User: The target is a DUF86 domain-containing protein from Alphaproteobacteria: MPSSNPKQRYKDIIKSISDIYDDLSDMKFEDLLKDGKTFRSVVYSLQTISEAAVKLGYHAEEHASNVDWRSIRGFGNISRHDYGEVSPVIIWETVHNDLPILVTECQNIIEKLENSPNPDGSNPIKGKL
The starting nanobody, numbered sequentially, is: QVQLVESGGGSVQAGGSLRLSCAASGNIEYIYMMGWFRQGPGKEREGVASIRINDGKTYYTDSVKGRFTISQDNAKNTIYLQMNSLKPEDTAMYFCAGGFVNSRAAFEPSAYKYWGRGTQVTVSS

Modelled complex:
């Protein structure tokens, strides 16, 4: 469903990153290779991030053009290789290299929205008038 | 839009104790990790102790392990640093920091978005 509250979608992304950080805690990469339950939980949270980014549509590009939102929406492809294995190295690198940047940008967007005429992030109908 | 306010700094003789406080206000849901950093004269800012807010897990640099204790009071949105067995080399400006920081980056200053103004701790011999 299209989002009627973009600000909540950015909060959903931050929440999913929080869940990933909780799940991984102080694990080393080698520990993740041995913990299939944690691995699947992290993959699920990345899918949730992808879904929130999809629901944002162009709102995401309009508010943070410096983020590669297409790549973030592609997190769902990591989990959609049902007949192939999801790469633990790619998951690990995504979590530690990409998520810190993503959470910062989501926080910046939320802060900007809270200081705007439409603090929930909804866009009025534009270009019709 | 997080404000961090430190208090509790001061002067103490070597072997003494101090307790620092850092109160957080504003959009505190944006904080996953809080911590203490310090900067001595002519030195780079370094990590001291960090705490993961959701479950209270703590992290310490080797130089303070066993002497310093970080803790939190979630009802007051406040963290504390109990500093025992203070040494002259602990003399520094102590900064409270907060951010959405993974535990791997617990002592990386660049990972923290929000900073207090600092409180001076001076330990005399």
């Amino acid at each position: 469903m299209p989002s009627s509250n973009p600000k909540q979608r950015y909060k959903d992304i931050i929440k999913s990153i929080s869940d990933i950080y909780d799940d991984l805690s102080d694990m080393k990469f080698e520990d993740l290779l041995k913990d299939g339950k944690t691995f699947r939980s992290v993959v699920y949270s990345l899918q949730t991030i992808s879904e929130a980014a999809v629901k944002l549509g162009y709102h995401a590009e309009e508010h943070a053009s410096n983020v590669d939102w297409r790549s973030i929406r592609g997190f769902g492809n990591i989990s959609r290789h049902d007949y192939g294995e999801v790469s633990p190295v790619i998951i690990w690198e995504t979590v530690h290299n990409d998520l810190p940047i993503l959470v910062t940008e989501c926080q910046n967007i939320i802060e900007k929205l809270e200081n705007s005429p439409n603090p929930d992030g909804s866009n009025p109908i534009k270009g019709k008038l | 839009q997080v404000q961090l306010v430190e208090s509790g700094g001061g002067s103490v003789q070597a072997g003494g104790s101090l307790r620092l406080s850092c109160a957080a206000s504003g959009n505190i849901e944006y904080i996953y990790m809080m911590g203490w950093f310090r900067q001595g004269p002519g030195k780079e800012r370094e990590g001291v102790a960090s705490i993961r807010i959701n479950d209270g897990k703590t992290y310490y640099t080797d130089s303070v392990k066993g002497r310093f204790t970080i803790s939190q009071d979630n009802a007051k949105n406040t963290i504390y640093l109990q500093m025992n067995s203070l040494k002259p080399e602990d003399t520094a400006m102590y900064f409270c920091a907060g951010g959405f920081v993974n535990s791997r980056a617990a002592f990386e200053p660049s990972a923290y978005k929000y900073w207090g103004r600092g409180t001076q701790v001076t330990v005399s011999s």
All structures and binding effects here are computed, not measured.

Is V101Y, in CDR3, predicted to outperform the starting design?

Expert: No, it underperforms badly. V101 only grazes target Y21, and tyrosine leaves no reliable binding pose, perhaps because its ring lacks room. The start remains the reference.

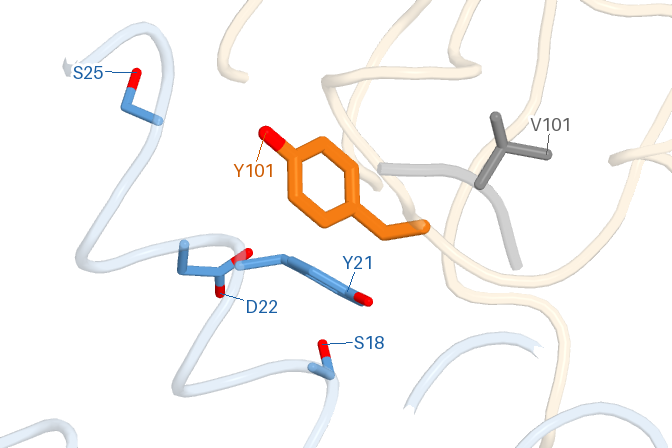
V101Y near target Y21 and D22, with the old side chain gray, the new one orange and target residues blue. In every panel, a dashed line is a polar contact in that particular model; a bond that most other predictions lack is treated as absent in the text.

User: Does Y30D/R104I leave predicted affinity intact?

Expert: No, it drops sharply. Y30 in CDR1 rests on target Q107, while R104 in CDR3 hydrogen-bonds to target H96. The variant has no dependable pose, and either replacement could be responsible.

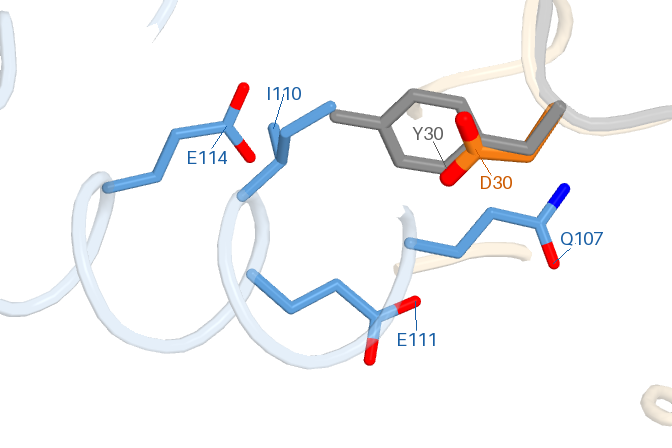
Y30D, laid onto the reference pose, near target Q107, I110 and E111.

User: Is the binder expected to be worse after Y30F/A111K/K113R?

Expert: No, it binds better in the model and becomes the reference. F30 keeps the backbone hydrogen bond to target Q107 and extends its packing to I110 and E111. R113 in CDR3 retains lysine's bonds to target N108 and E111 and adds packing on Q107. Binder position 111 makes no steady contact, and R104 loses its bond to target H96. Broader packing may explain the gain, but no replacement is isolated.

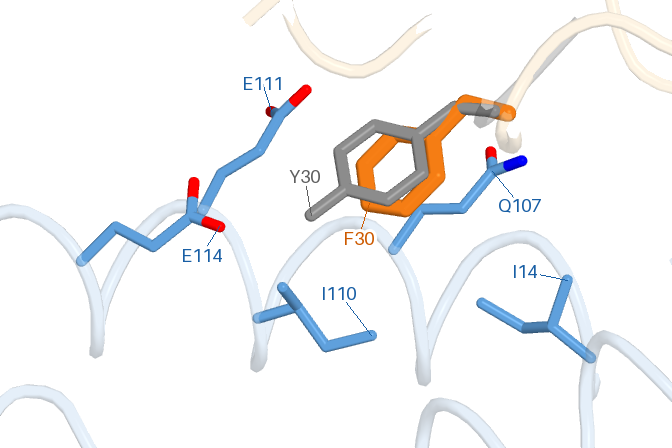
Y30F near target Q107, I110 and E111.

User: Can R52Y/N54S, in CDR2, out-bind the reference in the predictions?

Expert: No, it falls far short, with no convincing pose. R52 had a hydrogen bond to target S25 and a salt bridge with D26, and N54 bonded to target D22. Disturbing both grips on this acidic patch may be too much.

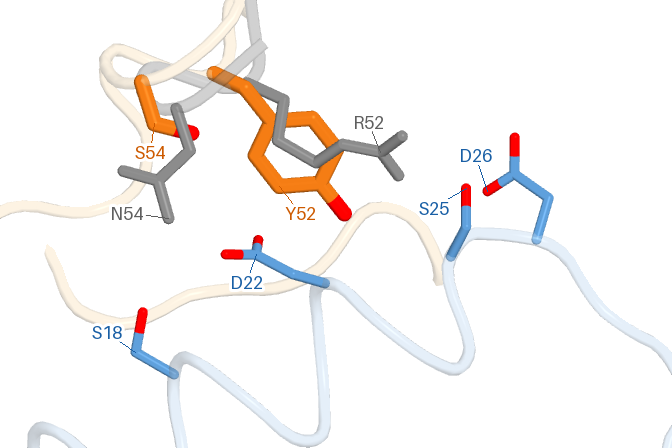
R52Y/N54S near target D22, S25 and D26.

User: Is Y59F predicted to outperform the reference?

Expert: No, they perform alike, so the reference stays. Removing this CDR2 hydroxyl removes a hydrogen bond to target D26, which the ring now just brushes. That bond appears dispensable.

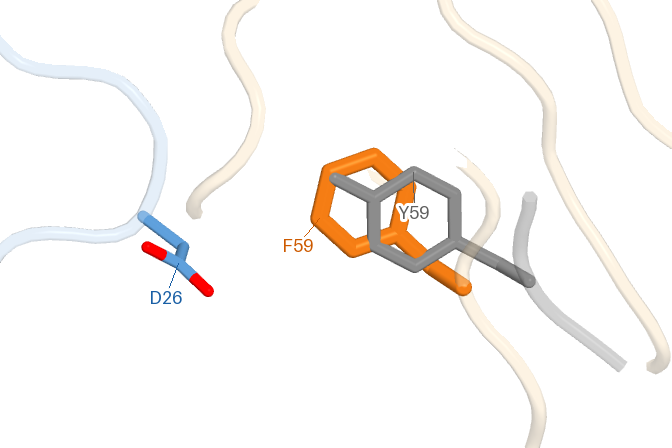
Y59F beside target D26.

User: Does N54G leave modeled affinity intact?

Expert: Yes, it is intact, though the reference is unchanged. Glycine gives up the hydrogen bond to target D22, while binder E29 gains a salt bridge with target K11. Either the lost bond matters little or the new one compensates.

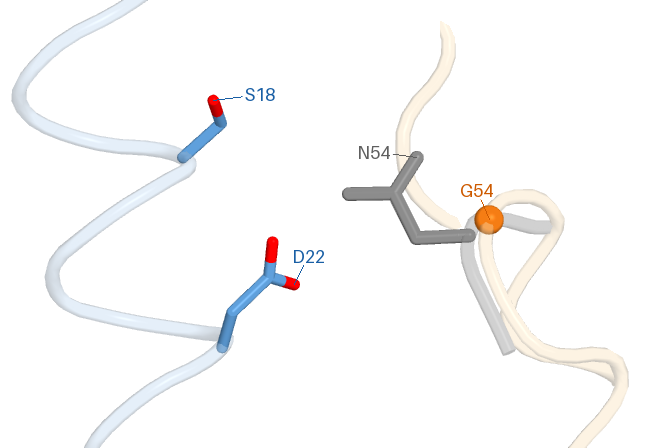
N54G near target S18 and D22.

User: Is N27L/Y59F expected to make a worse binder?

Expert: No, predicted binding improves, making this the reference. In CDR1, L27 trades a hydrogen bond to target E114 for packing on E111, plausibly against the carbon portion of that side chain. F59 now packs on target D26, as do binder S103 and R104. Since Y59F alone is neutral, leucine probably contributes, although the pair may act together.

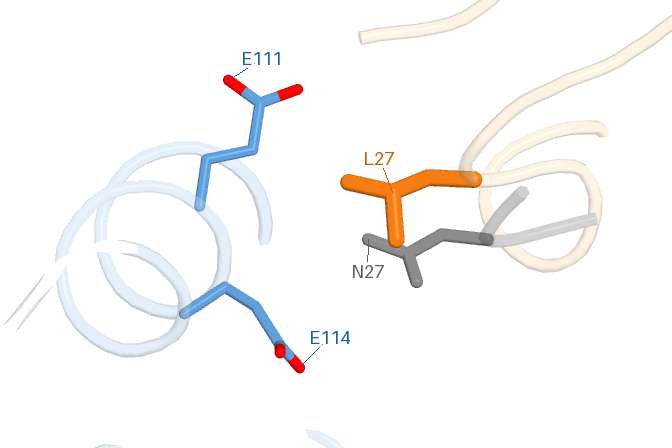
N27L near target E111 and E114.

User: Can F30L out-bind that design in the model?

Expert: No, it ties and is not kept. Leucine preserves the contacts with target Q107 and I110, losing only E111. An aromatic ring seems optional here.

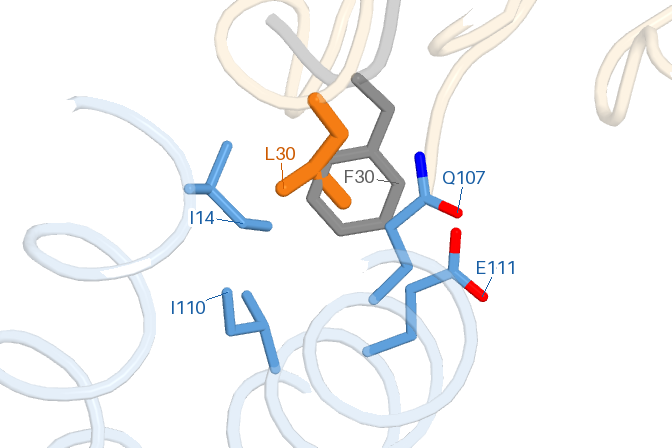
F30L near target Q107, I110 and E111.

User: Is Y32W/N54S/S103T predicted to outperform the reference?

Expert: No, it underperforms by a wide margin. Y32 in CDR1 lies against target S18, Y21 and D22, hydrogen-bonding to both the side chain and backbone of D22. Tryptophan loses the backbone bond. S54 still bonds to target D22, but T103 in CDR3 loosens serine's packing on target S25 and D26. Extra bulk at 32 or 103 may spoil the fit.

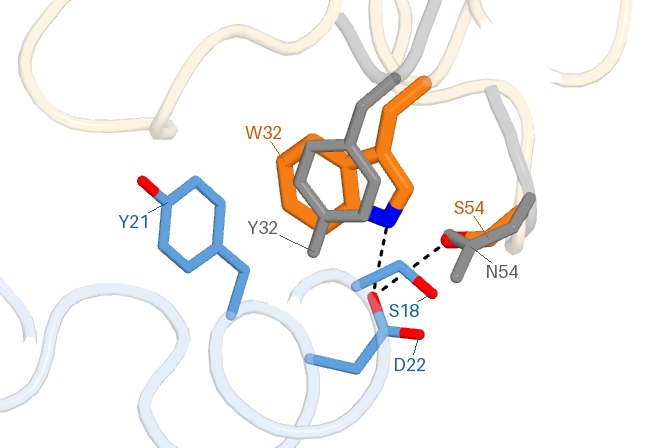
Y32W/N54S near target S18, Y21 and D22.

User: Does F30V/Y32F/R113E leave expected affinity intact?

Expert: No, it drops steeply, and no credible pose remains. Valine shrinks the side chain lying on target Q107, I110 and E111, phenylalanine lacks the hydroxyl for bonding to target D22, and glutamate replaces a salt-bridge partner of target E111 with a like charge. Any of these could hurt.

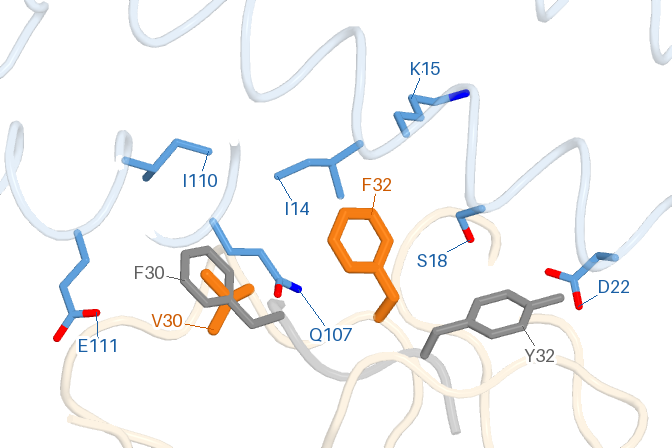
F30V/Y32F near target D22, Q107 and I110.

User: Is the binder predicted to be worse after Y32N/R113K?

Expert: Yes, it is worse. N32 loses both bonds to target D22 and hardly reaches S18 and Y21. K113 loses arginine's hydrogen bonds to target Q107 and N108 and its salt bridge with E111. Both side chains are shorter, so lost reach is a plausible cause.

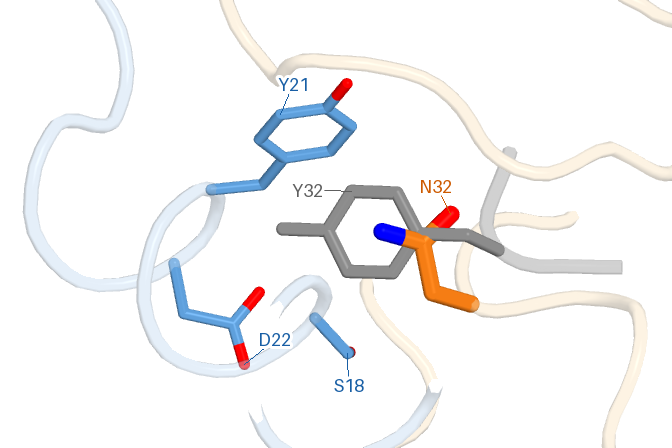
Y32N near target S18, Y21 and D22.

User: Can R52Y/V101I/S103H out-bind the reference computationally?

Expert: No, it falls short. Y52 bonds to the backbone of target S25 but lacks arginine's positive charge. I101, like valine, skims target Y21, and H103 packs on target D26 but no longer S25. Binder L27 and R113 also lose contacts, so the cause is hard to place.

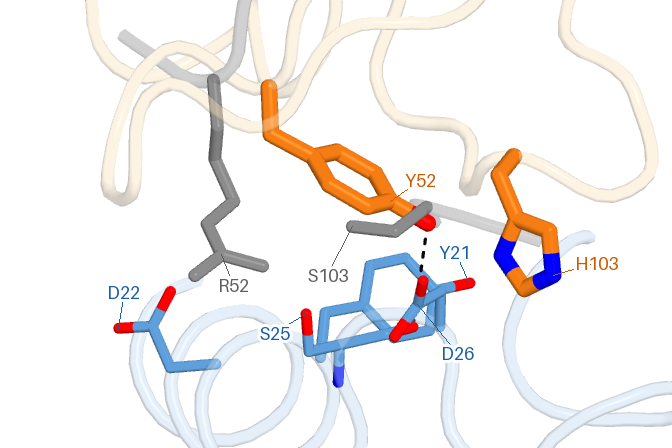
R52Y/S103H near target S25 and D26.

User: Is Y114W, in CDR3, predicted to outperform the reference?

Expert: Yes, it outperforms and becomes the new reference. The contacts do not explain why: tyrosine lightly touches target Q107 and E111, and tryptophan only Q107. Binder F30 and R113 even lose their contacts with target E111.

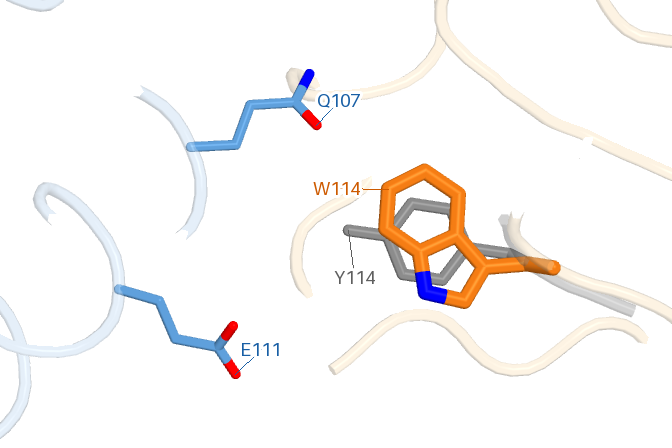
Y114W near target Q107 and E111.

User: Does V101D/R104N leave computed affinity intact?

Expert: No, it drops heavily, with no trustworthy pose. Aspartate adds negative charge beside target Y21, near the acidic patch, while asparagine likely cannot reproduce R104's packing on target D26 and W92. Their effects cannot be separated.

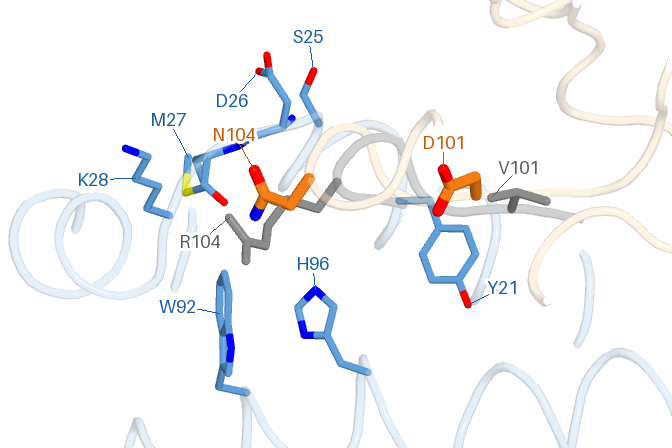
V101D/R104N, laid onto the reference pose, near target Y21, D26 and W92.

User: Is the binder expected to be worse after F30I?

Expert: Yes, much worse. Isoleucine keeps the contacts with target Q107 but packs on I14 instead of I110, and binder F59, S103 and R104 lose packing across the interface. Since leucine is tolerated in round eight, shape seems to matter: branching next to the backbone may shift how the binder sits.

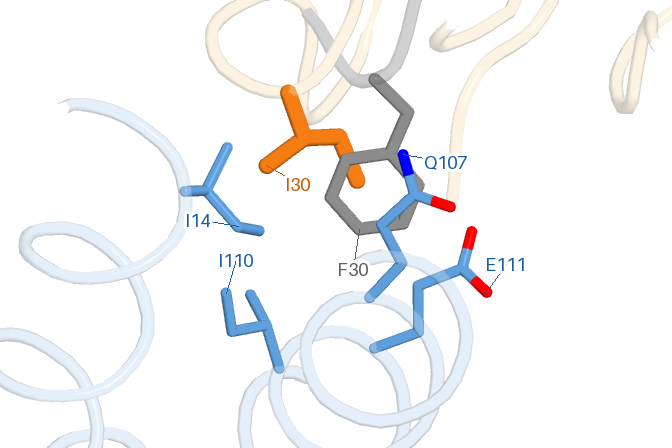
F30I near target I14, Q107 and I110.

User: Can L27E/R104K out-bind the reference in the model?

Expert: No, it falls far short and has no reliable pose. Glutamate puts negative charge where leucine lay against target E111, inviting repulsion. Lysine keeps R104's charge but lacks its flat guanidinium group, which may suit target D26 and W92. Either could account for the loss.

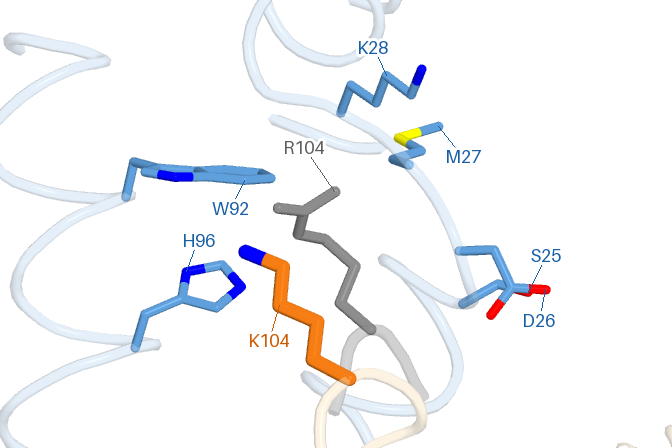
R104K near target D26 and W92.

User: Is F100L, in CDR3, predicted to outperform the reference?

Expert: No, it underperforms severely. F100 nestles among target I14, I17, S18, Y21 and V103, and leucine yields no convincing pose. This largely hydrophobic site appears to need the ring's size and flatness.

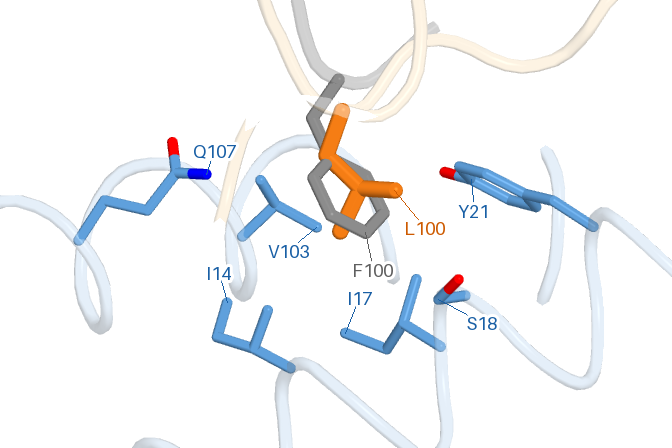
F100L among target I14, I17, S18, Y21 and V103.

User: Does F30Y/Y32H leave predicted affinity intact?

Expert: No, it drops greatly. Y30 matches phenylalanine's contacts with target Q107 and I110. H32 retains target Y21 and one hydrogen bond to D22, but loses the backbone bond and the packing on S18. That points toward histidine, though the restored hydroxyl at 30 may also cost something.

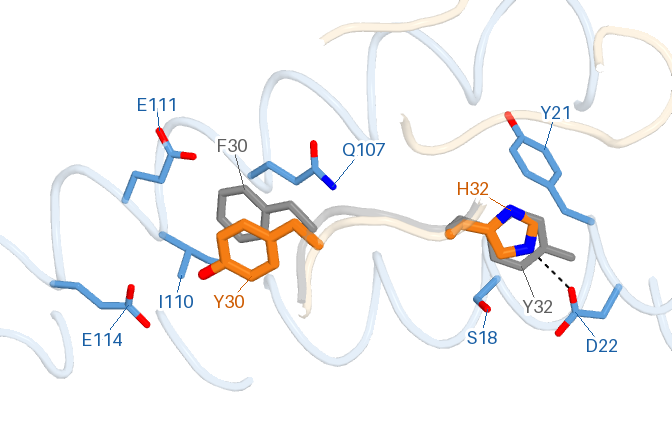
F30Y/Y32H near target Y21, D22, Q107 and I110.

User: Which design is best overall, and what does this target want?

Expert: The round thirteen design, carrying N27L/Y30F/Y59F/A111K/K113R/Y114W, is predicted to bind far better than the start, with a confidently modeled interface. Its sequence is: QVQLVESGGGSVQAGGSLRLSCAASGLIEFIYMMGWFRQGPGKEREGVASIRINDGKTFYTDSVKGRFTISQDNAKNTIYLQMNSLKPEDTAMYFCAGGFVNSRAAFEPSKYRWWGRGTQVTVSS

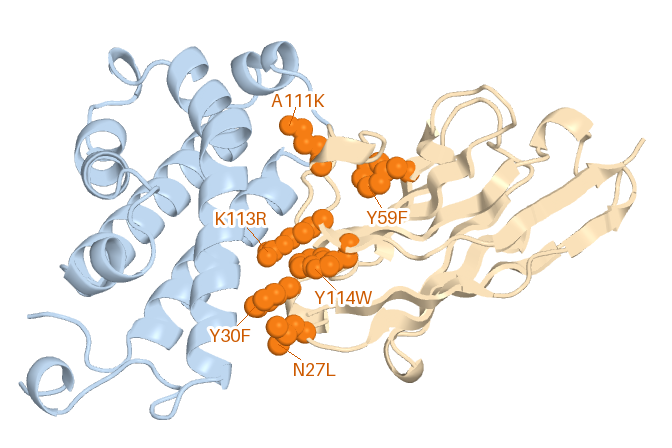
The final complex, with the target pale blue, the binder pale orange and side chains differing from the start as orange spheres.

The predictions favor F100 in the hydrophobic site between the target's helices, and phenylalanine or leucine at binder position 30 against target Q107 and I110. They also favor Y32, whose ring packs on target S18 and Y21 while its hydroxyl can bond to D22. Every variant replacing Y32 fares worse, although each carries other changes.

Around this core, the favored design has L27 against target E111, R113 bonding to target Q107 and N108, R52 and a small S103 at target S25, and R104 on target D26 and W92. That evidence comes from combined replacements, whereas W114 helps on its own for unclear reasons. The hydrogen bonds from binder positions 54 and 59 appear expendable.

The predictions argue against leucine at 100, isoleucine at 30 and tyrosine at 101, and more tentatively against adding acidic side chains opposite this already acidic surface.